The target was a bacterial PaaI family thioesterase: VSAEKCQLTLTVKDVHKQPYGLVHGGLNGVLIETACSLGANENVPENTFAVGIDLQVNHLRSVHDGSLTVIATPDHSGKTLQVWEAKIYNADHQLTSVGRCTLTNK

The starting binder was a nanobody, numbered sequentially along its chain: QVQLVESGGGLVQAGGSLRLSCAASGILDDFAYTAWYRQDPGKQRALVARITPLEIVQYDDSVKGRFTISRDNAKNTVHLQMNSLKPEDTAVYYCNAPDAETRPQYWGQGTQVTVSS

Predicted starting complex, target first:
């Protein structure tokens, strides 16, 4: 983790799936916002924090099982606002989702 | 308020394993994440691994493939399984968690891990 990149992983388990066995689309949102938020919070002064105010997600490929890797990078790191983008890859390095998160520094 | 207590540190030979535990007095799901940091003498604390309530995990590149972070809600603990230990893993390891509703960070007292060559 650094102010320039946040990488997270998730091993898919039953708790992440909808009843018919596919990973919930909403999980992409959780992964993207988590990665963007953790990265953004490396860019704030002591006793301040970044809070997400906008989240955009594209769901590109369905997921059944295996590992997901989320990589978030900053697009803008200002005093008041940060914008981060993130990409999710499956174990075969195929892109499964992309997104963007706007955060406000508080 | 919230207390975090680490255990499981000790002396081990290179190539060996240790399992660290962090017991929390608060409910783990109320934290945004629980993390392990380590500190070399004279340096700042550095992130080793982090886990969220949904088990989204993050590792420092130097420990990927060797360390595994996990959580046990029944015991309200977070664990760090450290395998293939190297002398450069020698450090004081701290458990850390932020308050889910606010930014305050909670830290444990630390547990020493020493890896001999």
């Amino acid at each position: 983790v650094s102010a320039e990149k946040c990488q997270l992983t998730l091993t898919v388990k039953d708790v992440h799936k909808q009843p018919y066995g596919l990973v919930h689309g909403g999980l992409n949102g959780v992964l993207i916002e988590t990665a963007c938020s953790l990265g953004a919070n490396e860019n704030v002064p002591e006793n301040t924090f970044a809070v997400g105010i906008d989240l955009q997600v594209n769901h590109l490929r369905s997921v059944h099982d295996g590992s997901l890797t989320v990589i978030a990078t900053p697009d803008h790191s200002g005093k008041t606002l940060q914008v981060w983008e993130a990409k999710i890859y499956n174990a075969d390095h195929q892109l499964t989702s992309v997104g963007r998160c706007t955060l406000t520094n508080k | 308020q919230v207390q975090l207590v680490e255990s499981g540190g000790g002396l081990v030979q290179a190539g060996g394993s240790l399992r660290l535990s962090c017991a929390a007095s608060g409910i783990l799901d109320d934290f945004a994440y629980t993390a392990w940091y380590r500190q070399d003498p004279g340096k700042q604390r550095a992130l080793v691994a982090r886990i969220t309530p949904l088990e989204i995990v993050q590792y420092d590149d130097s420990v990927k493939g060797r360390f595994t972070i996990s959580r046990d809600n029944a015991k309200n603990t977070v664990h760090l399984q450290m395998n293939s230990l190297k002398p450069e893993d020698t450090a004081v390891y701290y458990c850390n968690a932020p308050d889910a509703e606010t930014r305050p960070q909670y830290w444990g007292q630390g547990t020493q891990v020493t890896v001999s060559s």

All structures and binding outcomes described here were computed rather than measured.

The first design combined L54->E and I56->A in CDR2 with A100->K in CDR3, and in the prediction these edits seemed to help greatly. E54 kept its predecessor's backbone hydrogen bond to target H16 and added packing against target L27 and V30. I56 had rested on target L8 and L31, whereas the smaller A56 met L8 and L10. Binder Q58 also gained a hydrogen bond to the backbone of target Q7, while position 100 made no lasting contact before or after. A smaller residue at 56 may have let CDR2 settle closer, though no edit was tested alone. All three were carried forward.

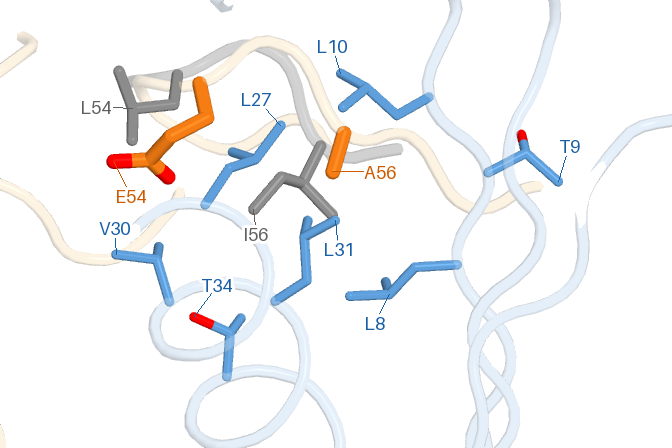
I56->A and L54->E near target L8, L10, L27 and V30, with old side chains gray, new ones orange and target residues blue. Each close-up shows one of several predicted models, with close polar atoms joined by dashes; only those that persist from model to model count as bonds in the text.

Predicted binding after Q58->L was much weaker than for the best design so far. Leucine still lay against target V1 and L8, and also against Q7, but its side chain could not hydrogen-bond to the Q7 backbone. Binder R50 meanwhile traded its packing on target L38 for a salt bridge with target E42. Greasy contact was apparently a poor substitute for the glutamine amide.

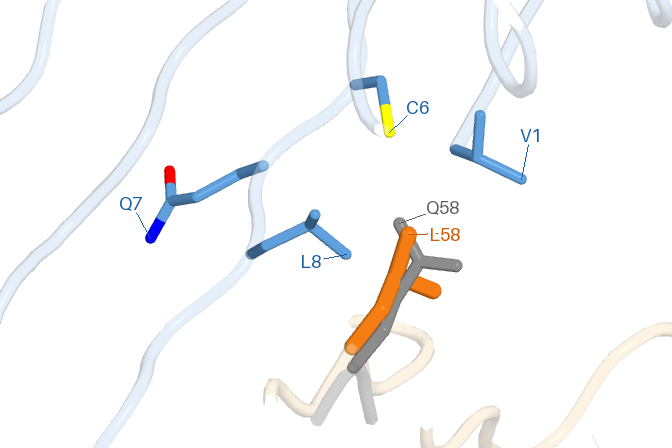
Q58->L beside target V1, Q7 and L8.

There was reason to expect that Y33->Q, E55->L and V57->A together weakened binding. In CDR1, Y33 had packed against target L38, which glutamine only grazed. L55 gave up the salt bridge to target K13, and the bond from binder Q58 to target Q7 disappeared. A57 preserved the backbone-to-backbone hydrogen bond with target T9. Any of the losses could have contributed.

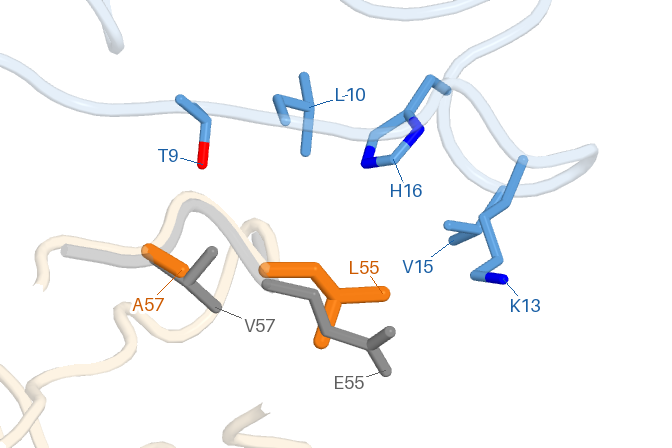
V57->A and E55->L near target T9, L10, K13 and H16.

When R50->A, A56->S and Q58->Y were introduced, modelled binding fell sharply. The binder shifted on the target. A50 still touched target L38, but S56 kept only L10, and Y58 left Q7 and L8 to pack against V1 and bond to its backbone. New contacts, including a salt bridge from binder R103 to target E33, evidently did not compensate.

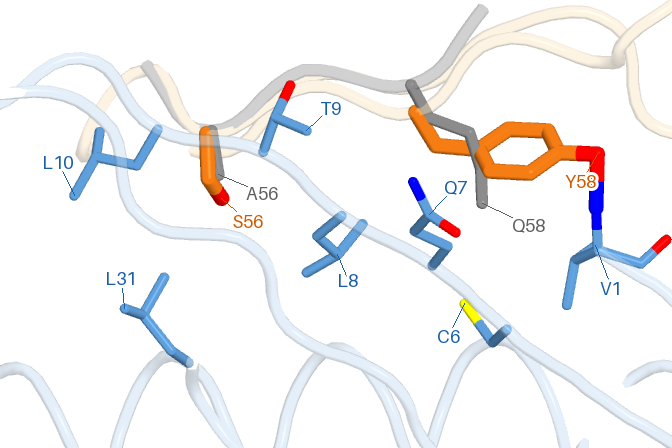
Q58->Y and A56->S near target V1, Q7, L8 and L10.

The variant with Y33->R, A56->Y and Q58->S probably bound far less strongly, according to the prediction. It could not be placed reliably on the target, so its contacts were unknown. Plausible problems were a charge beside target L38, a bulky ring where alanine had fitted against L8 and L10, and a serine too short to reach Q7.

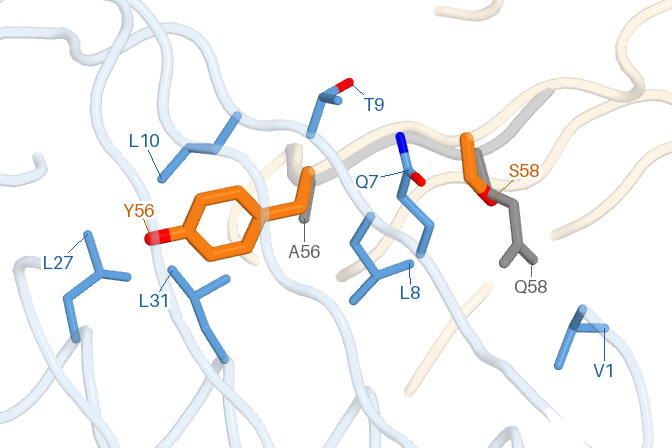
A56->Y and Q58->S, with the variant laid onto the earlier design's pose near target Q7, L8 and L10.

The E55->K edit seemed to hurt predicted binding. Glutamate had formed a salt bridge with target K13, while lysine merely brushed target T9 and L10. With nothing else edited, this was good evidence that the site favored a negative charge opposite K13.

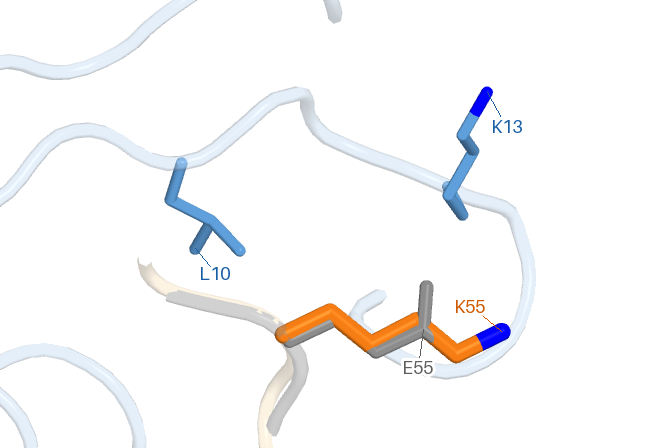
E55->K beside target L10 and K13.

Computed binding after E54->M, Q58->D and T102->V was weaker. M54 retained target H16 and L27 but lost V30, and the shorter D58 lost the bond to target Q7 and most of its packing. In CDR3, V102 packed against target F49 and R103 bonded to the backbone of target T48, but the CDR2 losses appeared to matter more.

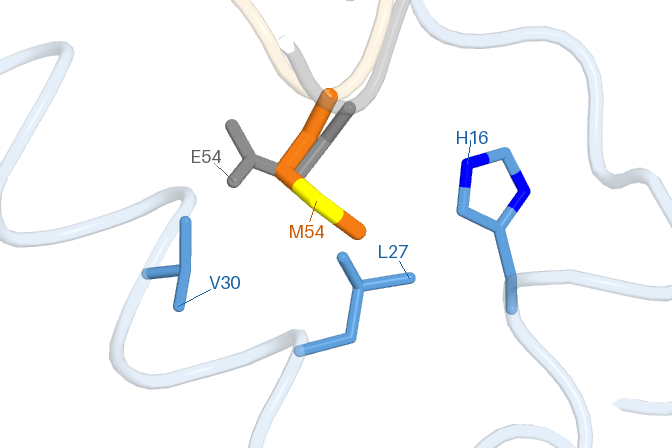
E54->M beside target H16, L27 and V30.

There was reason to expect much weaker binding from Y33->F, T52->N and Q58->E. No dependable binding arrangement emerged. The edits looked conservative, but glutamate lacks the amide hydrogens that Q58 could donate to the backbone of target Q7. Losing the Y33 hydroxyl near target L38, or altering binder T52 where it skimmed target T34, could also have mattered.

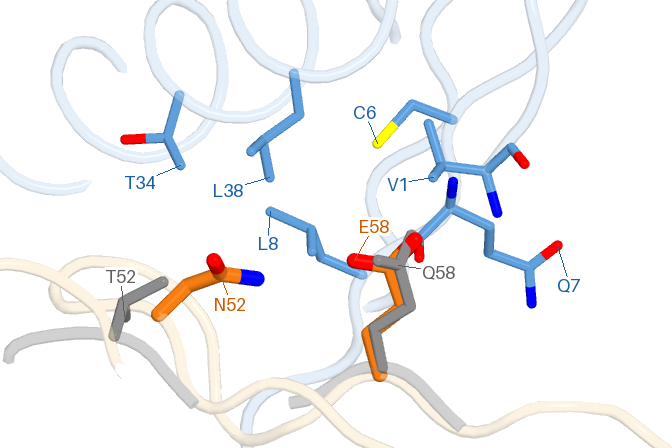
Q58->E and T52->N, with the variant laid onto the earlier design's pose near target Q7, L8, T34 and L38.

With E54->L, V57->T and E101->S introduced, binding was predicted to weaken. Restoring leucine at 54 kept the bond to target H16 but lost the packing on L27 and V30. T57 held the backbone bond to target T9, and S101 lost a faint touch on target F49. This hinted that E54 was useful, without isolating it.

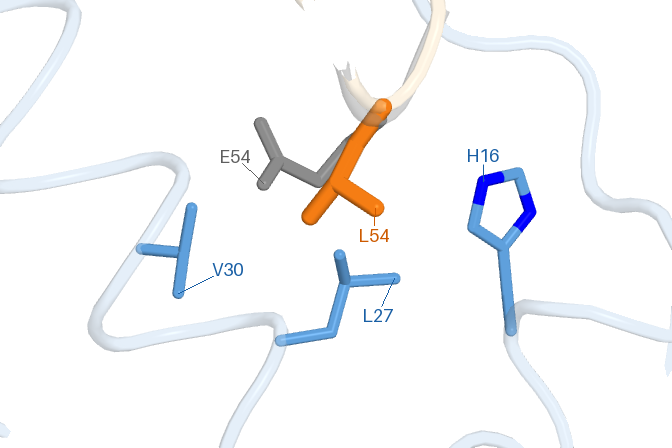
E54->L beside target H16, L27 and V30.

The T52->Y variant probably bound much less strongly in the model, which found no convincing placement for it. Threonine had made only slight contact with target T34, so the likely problem was too little room for a ring. A residue that contributes little contact can still be hard to enlarge.

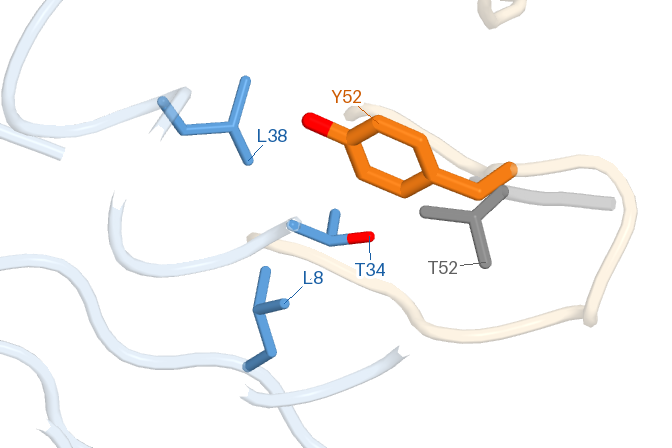
T52->Y near target L8, T34 and L38.

The V57->Y edit seemed to help predicted binding. Tyrosine kept the backbone bond to target T9 and added packing against that residue. Pairing with a target strand relies on the main chain, which presumably left the side chain free to supply a broad ring. This became the best design so far.

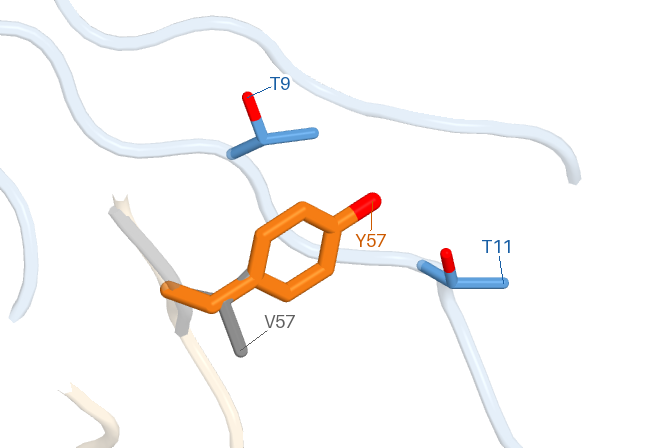
V57->Y beside target T9 and T11.

Modelled binding after Y57->N, E101->L and T102->L was weaker. N57 kept the backbone bond but lost the packing on target T9. L101 gained contact with target F49, L102 with target S37, and E55 with target K13, yet these apparently could not replace the ring.

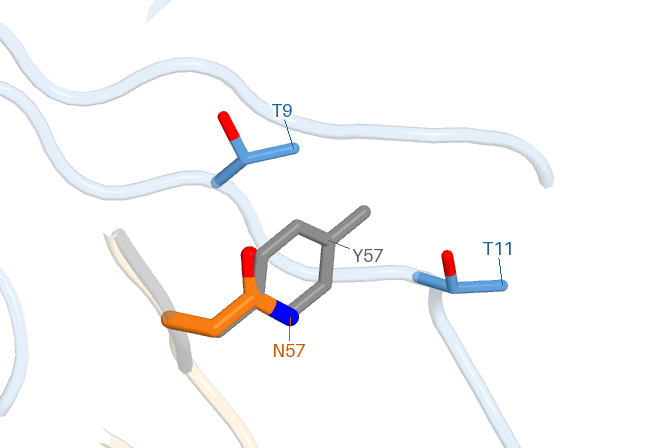
Y57->N beside target T9 and T11.

There was reason to expect that E101->D made binding neither stronger nor weaker. Glutamate had scarcely reached target F49, and the shorter aspartate made no consistent contact, so little was at stake. E101 stayed.

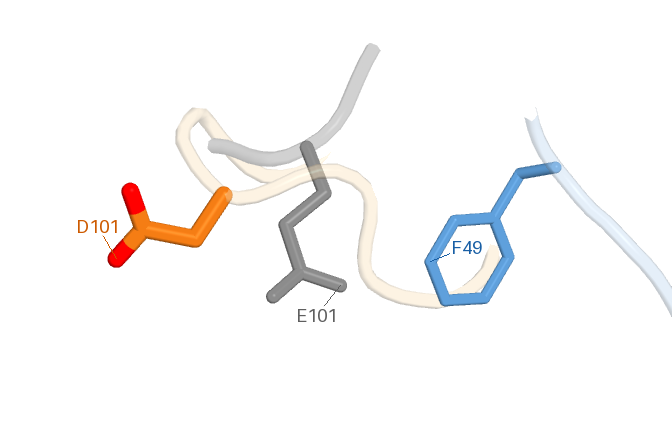
E101->D near target F49.

When T34->V in CDR1 was introduced with R103->H and P104->E in CDR3, predicted binding improved. R103 had packed against target F49, and histidine covered both F49 and V51, perhaps because a compact ring suited this hydrophobic patch. Binder positions 34 and 104 made no persistent contact before or after, though indirect effects could not be excluded. All three edits entered the best design so far.

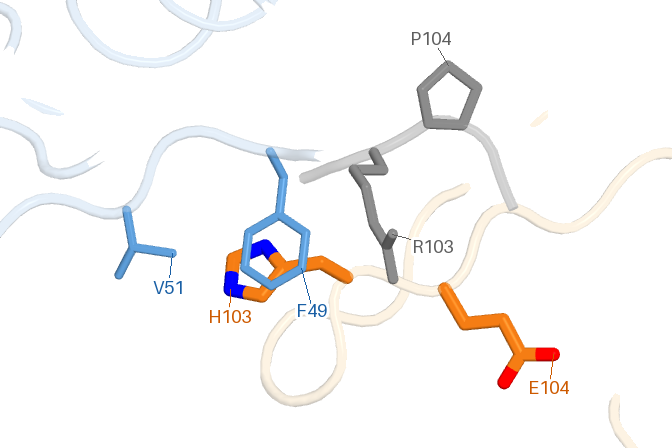
R103->H and P104->E near target F49 and V51, with the old binder laid onto the new pose.

The variant with E55->I, A56->L and Y57->P was predicted to bind far less strongly, and its position on the target was unresolved. Isoleucine removed the charge facing target K13, and leucine added bulk beside L8 and L10. Proline lacks a backbone NH and could have disrupted pairing with target T9. It also displaced a tyrosine that by then hydrogen-bonded to target T11.

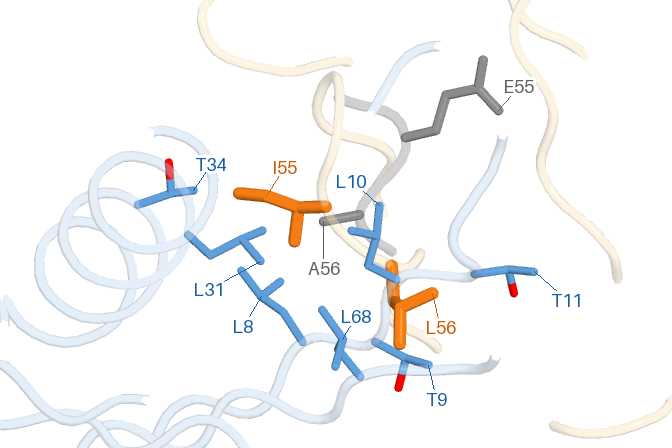
E55->I and A56->L, with the variant laid onto the earlier design's pose near target L8, T9, L10 and T11.

The D30->N edit seemed to do essentially nothing to predicted binding. Neither side chain at this CDR1 position made regular contact with the target, and D30 was retained.

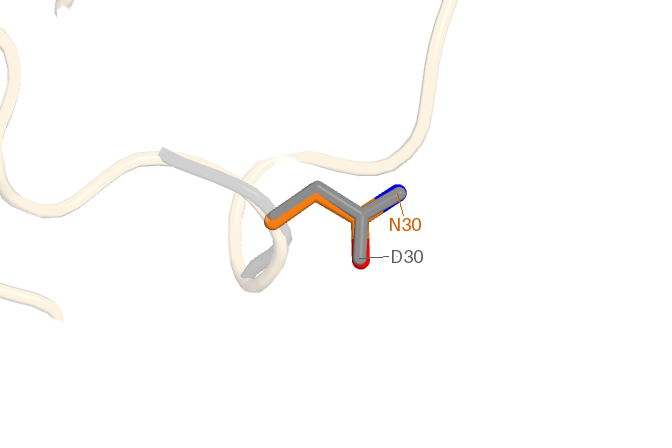
D30->N, with no target residue close enough to be drawn.

The best design overall carried L54->E, I56->A, A100->K, V57->Y, T34->V, R103->H and P104->E. It had a confidently modelled interface and was predicted to bind far better than the starting nanobody.

Its sequence was: QVQLVESGGGLVQAGGSLRLSCAASGILDDFAYVAWYRQDPGKQRALVARITPEEAYQYDDSVKGRFTISRDNAKNTVHLQMNSLKPEDTAVYYCNAPDKETHEQYWGQGTQVTVSS

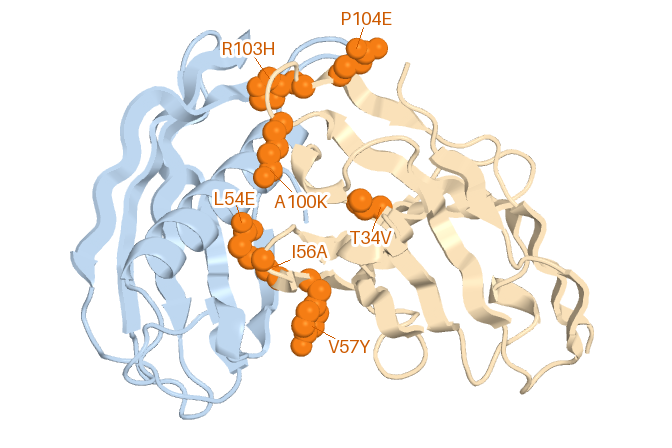
The whole final complex, with the target pale blue, the binder pale orange and side chains that differ from the start as orange spheres.

The predictions favored an interface carried by binder positions 54 to 58 in CDR2. Single edits gave the clearest support for an acid at 55 facing target K13, tyrosine at 57 packing on target T9 while the backbones paired, and glutamine at 58 bonding to target Q7. Combined edits suggested glutamate at 54 against target H16, L27 and V30, and a small nonpolar residue at 56 against target L8 and L10. Around this core, binder Y33 and R50 covered target L38, and H103 covered target F49 and V51.

The predictions disfavored a bulky ring at binder position 52, a positive charge at 55 and every tested replacement of Q58. Designs with large residues at 56 or proline at 57 also fared badly, though always alongside other edits. Extra hydrophobic contact from binder positions 101 and 102 did not rescue designs that had lost contacts in CDR2.